# A minibinder against epididymal secretory protein E1, side chain by side chain

Our target is epididymal secretory protein E1 from Cyclorrhapha, a group of flies: MYRLTVMCFALLVATAAATKVSQCKNGQPFPLSVDIENCEDTPCDVHKGSTVVMKVHFLGNRDNIKSITGVVHATTLGLTVPYPLPDDVADVCSNLLYDAMCPIYETEDVVYNFNFYVDTSYPEISVKVQLNLVDENKDSVACFITDIKVRKAIS

Our starting design is a minibinder of 66 residues: NSENVSPAEYNKLLVNLFIVIQEVERTKQEYPDMSKAEIERLIYELAEEYHLLEEMVEKLYAVFLQ

Backbone model:
Amino acid sequence: MYRLTVMCFALLVATAAATKVSQCKNGQPFPLSVDIENCEDTPCDVHKGSTVVMKVHFLGNRDNIKSITGVVHATTLGLTVPYPLPDDVADVCSNLLYDAMCPIYETEDVVYNFNFYVDTSYPEISVKVQLNLVDENKDSVACFITDIKVRKAIS
Amino acid sequence: NSENVSPAEYNKLLVNLFIVIQEVERTKQEYPDMSKAEIERLIYELAEEYHLLEEMVEKLYAVFLQ
């Protein structure tokens, strides 16, 4: 067996739970995989009052990436708005798994752990979510689109 | 104006915008013969009720009144 133990572990986790997400439309880099907890095929059901747990496996696309910020745009019925994430969610470097840390380097693979609470006041709608991970120069490191359906709270 | 609104307040207004979008779409489905003037009035009344920012109202008009 010629595979590295760490790479095999990360690959097994990513491939076992991957969600079928779409590319962003302006040629931004695509992540290696996205795993939205409890979702393989979109639209992903998310429940009000719950936390969306997502892991984004991506590669550094240049050397010495010092910071990465998660940027969300939400689209429903053709209307697109930026959706500011809480700072502690949006800071990708503070949310890397497996003791990874910034700066990250070209071809270094890392996993961003995304946790977002869905407030109970949120309407039950279908939303197309673009998550773009941007570096300190505002250049995309990874970008994807996924369809979300907001469901009532689990009783 | 979004410059005068805290991040927490802005996020609440985004939730309100999504509610208004759903309500306009539901009303149009229930009353498919509504005129553009009637839809515009509905948007204005909901925007006032939900305290939407002018930039959000402009987006609603662009989507529903083309």
């Amino acid at each position: 067996m010629y595979r590295l133990t760490v790479m095999c572990f990360a690959l097994l986790v990513a491939t076992a739970a991957a969600t079928k997400v779409s590319q962003c439309k302006n040629g931004q880099p695509f992540p290696l995989s996205v795993d939205i907890e409890n979702c393989e095929d979109t639209p992903c059901d998310v429940h009000k009052g719950s936390t969306v747990v997502m892991k984004v496996h991506f590669l550094g696309n240049r050397d010495n990436i010092k910071s990465i910020t998660g940027v969300v745009h939400a689209t429903t019925l053709g209307l697109t708005v930026p959706y500011p994430l809480p700072d502690d969610v949006a800071d990708v470097c503070s949310n890397l798994l497996y003791d990874a840390m910034c700066p990250i380097y070209e071809t270094e693979d890392v996993v961003y752990n995304f946790n977002f609470y869905v407030d109970t006041s949120y309407p039950e709608i279908s939303v197309k979510v673009q998550l773009n991970l941007v570096d300190e120069n505002k250049d995309s490191v990874a970008c994807f689109i996924t369809d979300i359906k907001v469901r009532k709270a689990i009783s | 104006n979004s410059e005068n609104v805290s991040p927490a307040e802005y996020n609440k207004l985004l939730v309100n915008l999504f509610i208004v979008i759903q309500e306009v779409e539901r009303t149009k489905q229930e009353y498919p013969d509504m005129s553009k003037a009637e839809i515009e009035r509905l948007i204005y009344e909901l925007a006032e009720e939900y305290h939407l920012l002018e930039e959000m109202v402009e987006k609603l008009y662009a989507v529903f009144l083309q």

The site is a largely hydrophobic patch of strands and loops. One stretch of the target presents Thr76, Leu77, Leu79 and Val81, then continues into a loop bearing Tyr83 and Pro84. A second stretch runs alongside, from Tyr122 to Ile125. The binder lays helix 1 across both, with its Phe18 in the middle, while helix 3 reaches the area around the target's Leu79.

Every structure and every effect on binding here comes from computed models of the complex, with nothing measured. We compare each variant with the parent, meaning the best design up to that point.

## The strand from Leu79 to Val81 and its flanks

We begin with lysine in place of Ile21, a binder residue that rests against the target's Thr76, Leu77 and Leu79. This variant is predicted to bind more weakly. It has no reliable pose to inspect, but a charged group probably sits poorly between two leucines, which offer nothing to replace the water it gives up.

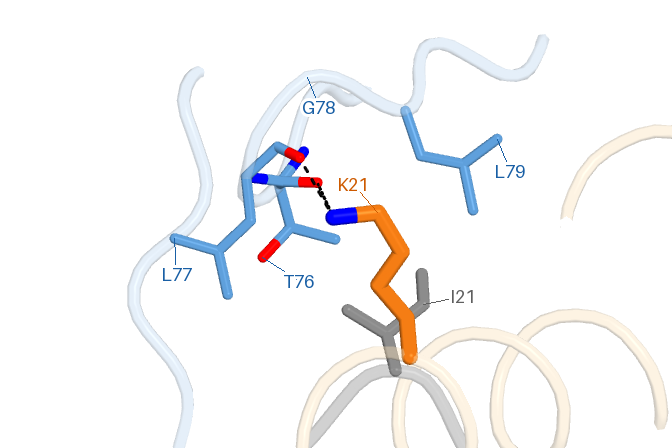
Lysine in place of Ile21, with the old side chain gray, the new one orange, and the target's Thr76, Leu77, Gly78 and Leu79 blue. These views use one predicted model apiece and draw its polar contacts as dashes; only those that persist from model to model count as bonds in the text.

Now take isoleucine in place of Tyr10, whose ring lies against the target's Pro84. The mutation is predicted to impair binding, and the binder's placement becomes uncertain. Aromatic rings often stack well on proline, so the loss of that flat face may be the cause.

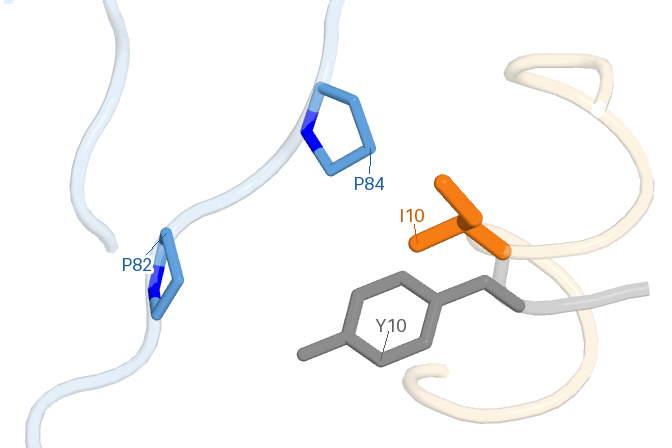
Isoleucine in place of Tyr10, near the target's Pro82 and Pro84.

One turn along the helix, we try lysine in place of Leu14, which contacts the target's Val81 and Tyr83. Weaker binding is predicted here too. With no dependable model of the complex, we can only infer that this nonpolar spot resists burying a charge.

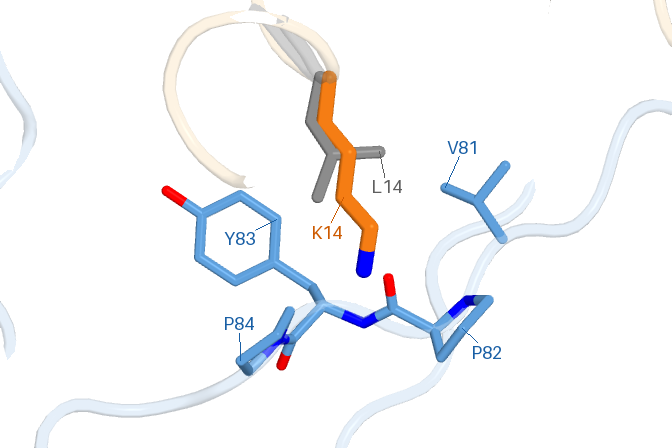
Lysine in place of Leu14, laid onto the parent's pose beside the target's Val81, Pro82, Tyr83 and Pro84.

On helix 3, we put isoleucine in place of Val63, which touches the target's Leu79. The variant is predicted to bind more weakly and settles into no convincing pose. The difference is only a methylene group, and the contacts do not explain why it matters.

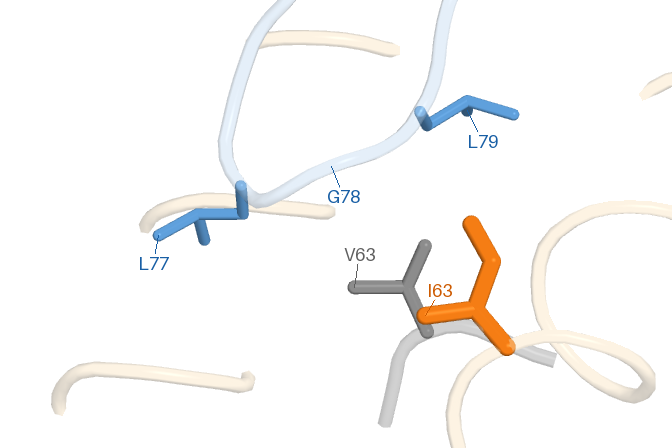
Isoleucine in place of Val63, by the target's Leu77, Gly78 and Leu79.

What about methionine in place of Val15, a helix 1 residue that meets the target's Tyr122? Predicted binding is about the same, so we keep valine. Methionine retains that contact and also reaches the target's Tyr83 and Pro123. Perhaps the cost of ordering a flexible side chain offsets the extra packing.

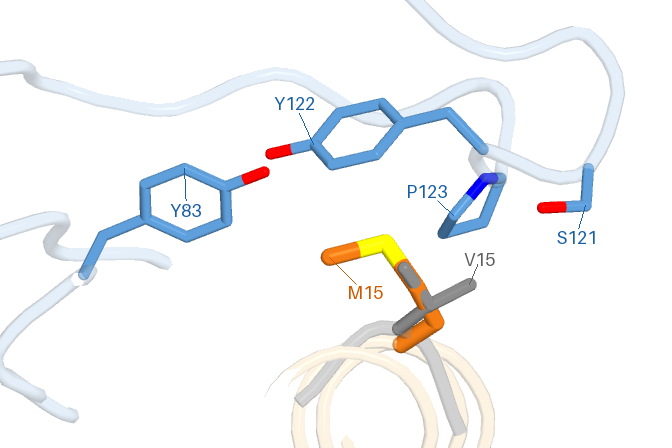
Methionine in place of Val15, among the target's Tyr83, Ser121, Tyr122 and Pro123.

Next is isoleucine in place of Leu17, which only grazes the target's Leu79 and Val81. This swap is predicted to impair binding, and it leaves the pose in doubt. Isoleucine branches closer to the backbone, which might disturb the helix or its packing at this position.

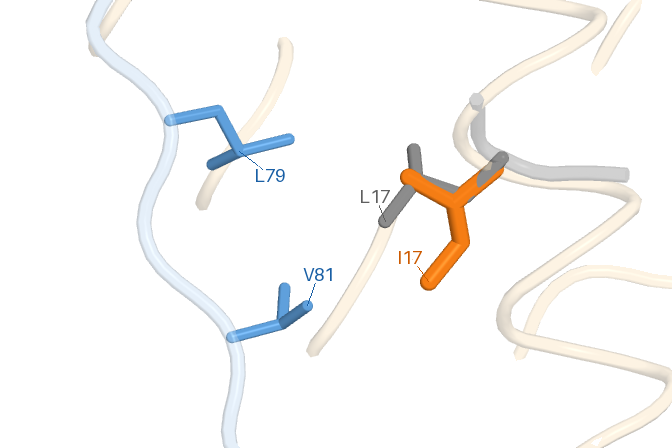
Isoleucine in place of Leu17, near the target's Leu79 and Val81.

Here two mutations come together: serine in place of Leu14 and methionine in place of Val63. In the parent, the leucine meets the target's Val81 and Tyr83, and the valine meets its Leu79. The pair is predicted to impair binding, and no trustworthy arrangement emerges. Small, polar serine plausibly gives up hydrophobic packing, but we cannot divide the effect between the two.

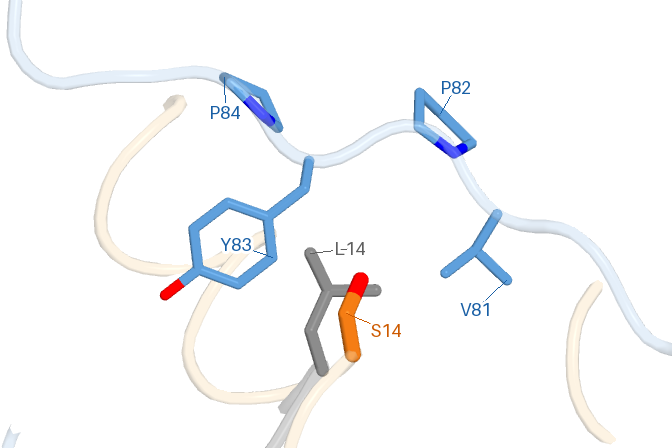
Serine in place of Leu14, with the target's Val81, Pro82, Tyr83 and Pro84.

## The Pro84 loop and the Leu77 turn

Still on the starting design, consider arginine in place of Asn11, which just brushes the target's Pro84. This variant is predicted to bind far more tightly, and it becomes the parent. Arg11 lies along the target's Tyr83, Pro84 and Pro86 and donates a hydrogen bond to the backbone of Pro84. Both parts of arginine seem useful: the long stem covers nonpolar rings, and the polar tip satisfies a carbonyl oxygen.

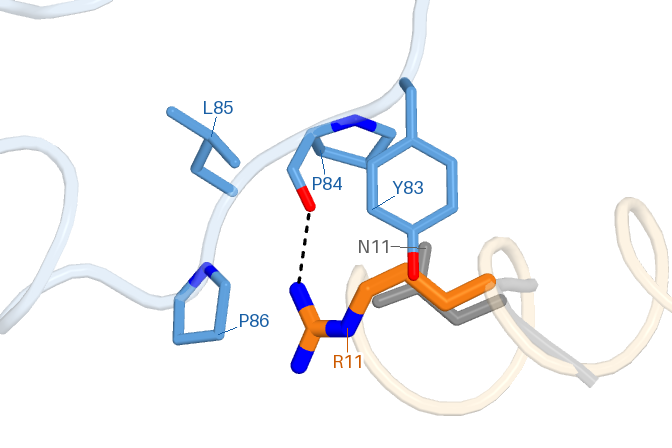
Arginine in place of Asn11, alongside the target's Tyr83, Pro84, Leu85 and Pro86.

With Arg11 carried forward, we try leucine in place of Val63, the neighbour of the target's Leu79. Predicted binding is essentially unchanged, and valine stays. The leucine touches the target's Leu77 instead, while the binder's Phe18 picks up the target's Ala74. This looks like an even trade of hydrophobic contacts.

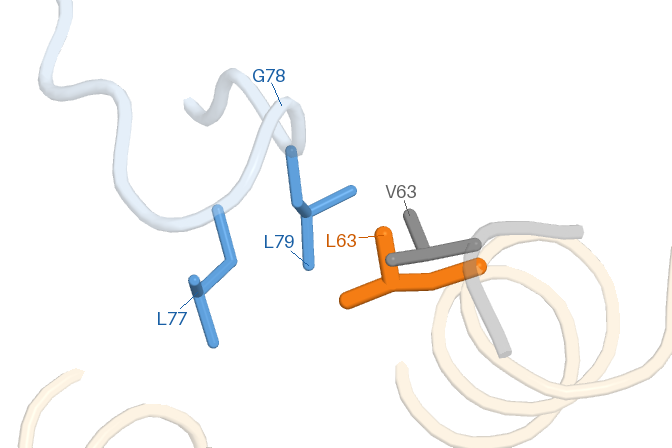
Leucine in place of Val63, next to the target's Leu77, Gly78 and Leu79.

Suppose we put phenylalanine in place of Ile21, where the binder meets the target's Thr76, Leu77 and Leu79. The variant is predicted to bind more weakly. The ring keeps both leucines but loses Thr76. Around it, the target's Leu79 gains the binder's Leu17 and Phe18 but loses Val63, and Phe18 also reaches the target's Ala74. The bulky ring may be pushing the interface into a less favorable fit.

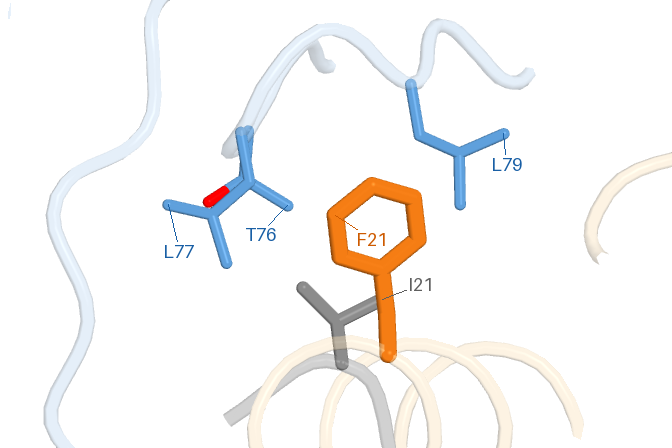
Phenylalanine in place of Ile21, facing the target's Thr76, Leu77 and Leu79.

Now comes tyrosine in place of Arg11, which covers the target's Tyr83, Pro84 and Pro86 and bonds to that loop's backbone. The mutation is predicted to impair binding severely, and the binder can no longer be placed reliably. A rigid ring presumably cannot follow the loop and present a hydrogen bond donor as arginine does.

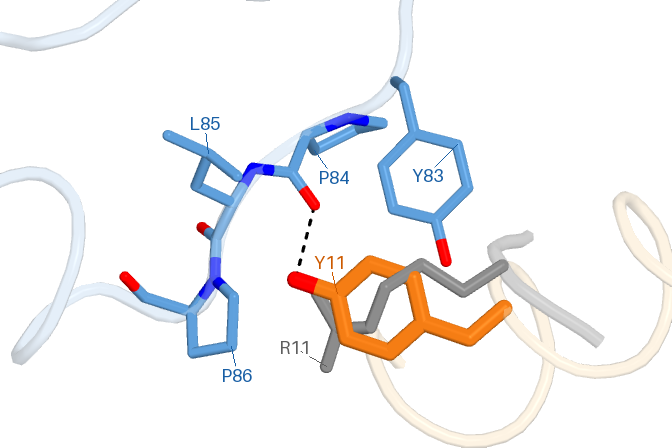
Tyrosine in place of Arg11, by the target's Tyr83, Pro84, Leu85 and Pro86.

In the binder's loop ahead of helix 1, we try leucine in place of Val5, which has no lasting contact with the target. The variant is predicted to bind about as tightly as the parent and is not kept. Leucine finds no steady partner either, which probably explains the result.

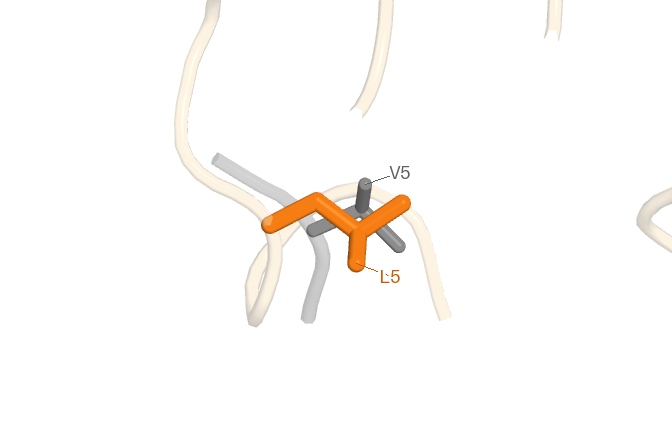
Leucine in place of Val5, with no target residue near enough to draw.

Back on helix 1, take arginine in place of Leu14, which sits against the target's Val81 and Tyr83. This variant is predicted to bind far more weakly, with no well-defined pose. As with lysine here, burying a charge is the likely problem. Notice how differently arginine fares at positions 11 and 14, only a helical turn apart.

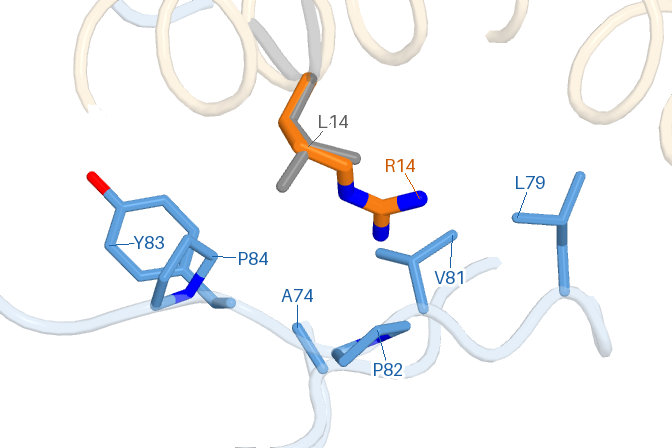
Arginine in place of Leu14, laid onto the parent's pose among the target's Ala74, Leu79 and Val81 through Pro84.

Further along, we put glycine in place of Glu25, which leans on the target's Leu77. The mutation is predicted to impair binding. Glycine makes no stable contact with the target, so the carbon stem of glutamate may have been providing useful packing. Glycine could also loosen the helix.

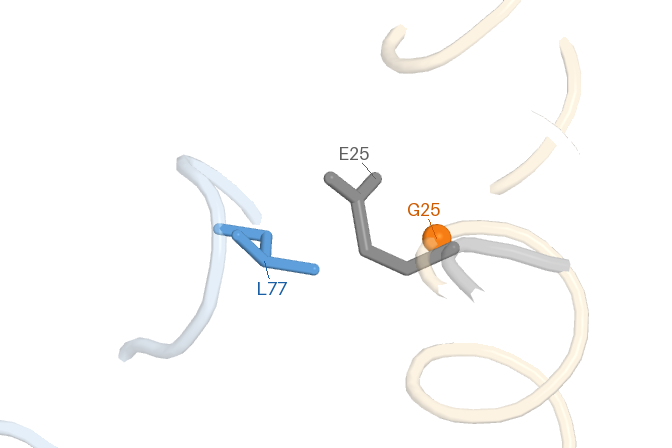
Glycine in place of Glu25, near the target's Leu77.

What happens with lysine in place of Arg11, the residue spanning the target's Tyr83, Pro84 and Pro86? Binding is predicted to be much weaker. Lysine touches only Tyr83, losing both prolines and the backbone hydrogen bond. Since the charge is the same, arginine's advantage seems to lie in its reach and its broad guanidinium group.

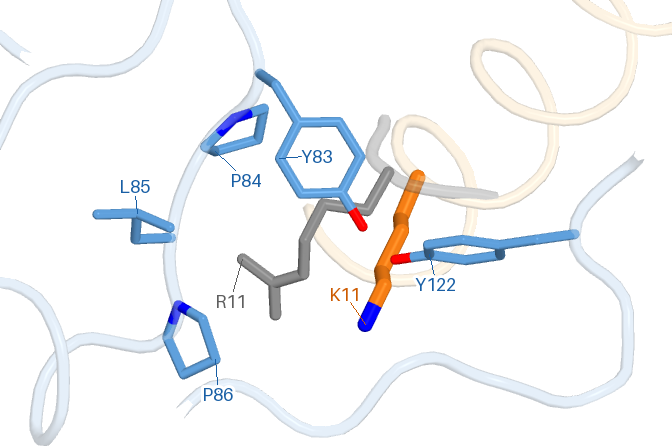
Lysine in place of Arg11, with the target's Tyr83 through Pro86 and Tyr122.

Next, leucine in place of Ile21 brings us back to the contact with the target's Thr76, Leu77 and Leu79. This mutation is predicted to improve binding, and it joins Arg11 in the parent. Leucine keeps the same partners, and the binder's Leu17 now settles against the target's Leu79. That contact also appears with phenylalanine at 21, so it is unlikely to be the whole reason. More probably, leucine's shape allows it without sacrificing other packing.

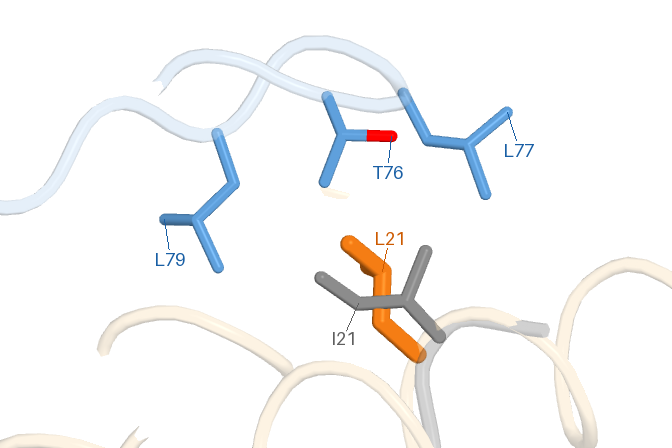
Leucine in place of Ile21, beside the target's Thr76, Leu77 and Leu79.

## Along helix 1, from the target's Pro84 to its Ile125

At the start of the helix, we try tryptophan in place of Pro7, which only skims the target's Pro84. The variant is predicted to bind more weakly. Tryptophan does rest against Pro84, so the contacts do not account for the result. One possibility is that proline better suits the first turn of this helix.

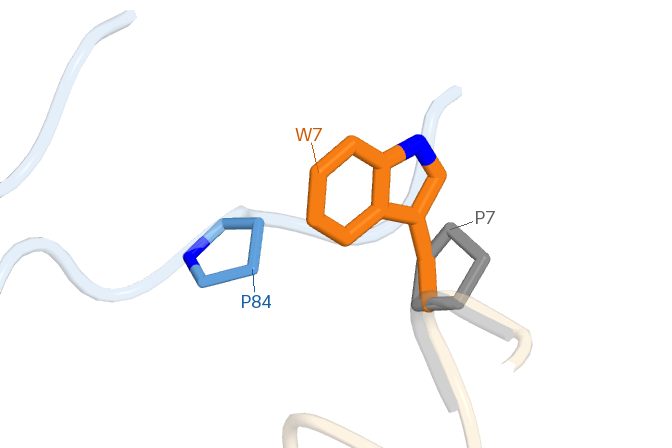
Tryptophan in place of Pro7, next to the target's Pro84.

Now we pair isoleucine in place of Leu14 with tyrosine in place of Gln22. The leucine contacts the target's Val81 and Tyr83, while the glutamine touches its Ile125 and hydrogen-bonds to the backbone of its Glu124. Together the mutations are predicted to improve binding, and both are kept.

Ile14 has the same partners as leucine. Tyr22 gives up the Glu124 bond, lies against the target's Thr76, Leu77 and Ile125, and hydrogen-bonds to Thr76 and the backbone of Ser126. Elsewhere, the binder's Pro7 closes onto the target's Pro84, and the binder's Lys59 regains a hydrogen bond, seen in the starting design, to the backbone of the target's Thr80. Tyrosine may help by bridging the two stretches of the site, but neither mutation is tested alone, so the credit belongs to the pair.

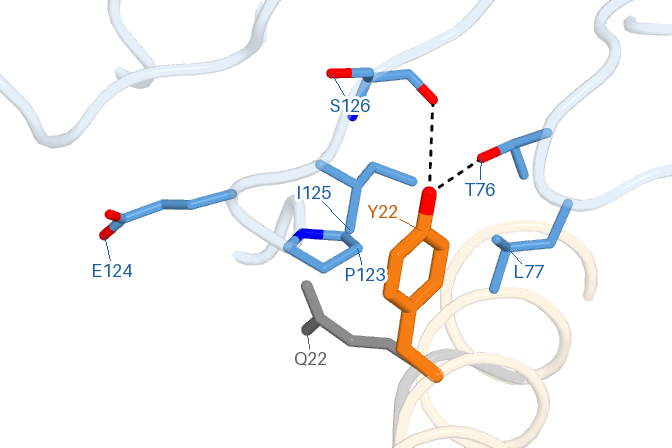
Tyrosine in place of Gln22, among the target's Thr76, Leu77 and Pro123 through Ser126.

## The whole interface

The best design overall carries Arg11, Ile14, Leu21 and Tyr22, and its complex is modelled with confidence. It is predicted to bind far more tightly than the starting design.

Here is its sequence: NSENVSPAEYRKLIVNLFIVLYEVERTKQEYPDMSKAEIERLIYELAEEYHLLEEMVEKLYAVFLQ

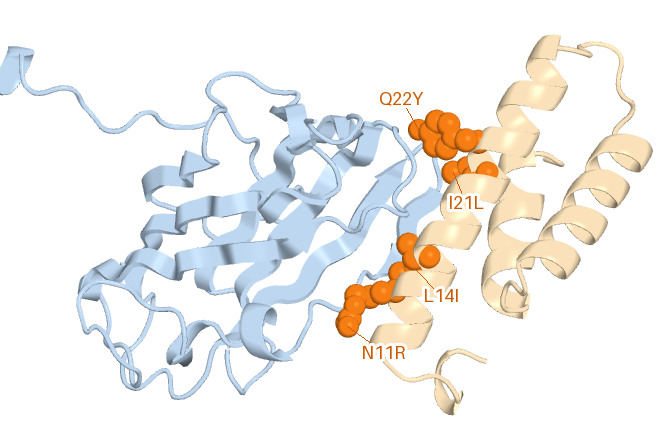
The whole final complex, with the target pale blue, the binder pale orange, and the side chains that differ from the start as orange spheres.

So what does this target want? The predictions favor a helix with a hydrophobic centre. Binder position 14 suits leucine or isoleucine against the target's Val81 and Tyr83, and position 21 prefers leucine against its Thr76, Leu77 and Leu79. Between them lies the binder's Phe18, central in the models though never varied. The binder's Val15, Leu17 and Ile19 extend this surface, with Lys59 and Val63 contributing from helix 3.

Around that centre, the predictions favor side chains that both pack and hydrogen-bond to the target's backbone. The clearest case is arginine at 11, and tyrosine at 22 fits the pattern, at least alongside Ile14. They also favor keeping the binder's Pro7 and Tyr10 by the target's Pro84, and the binder's Glu25 by the target's Leu77.

They argue against positive charge at 14 or 21, phenylalanine at 21, and lysine or tyrosine as a stand-in for Arg11. Tryptophan at 7, glycine at 25 and isoleucine at 10, 17 or 63 are disfavored too. In these models, a side chain needs the shape for its particular spot as well as suitable chemistry.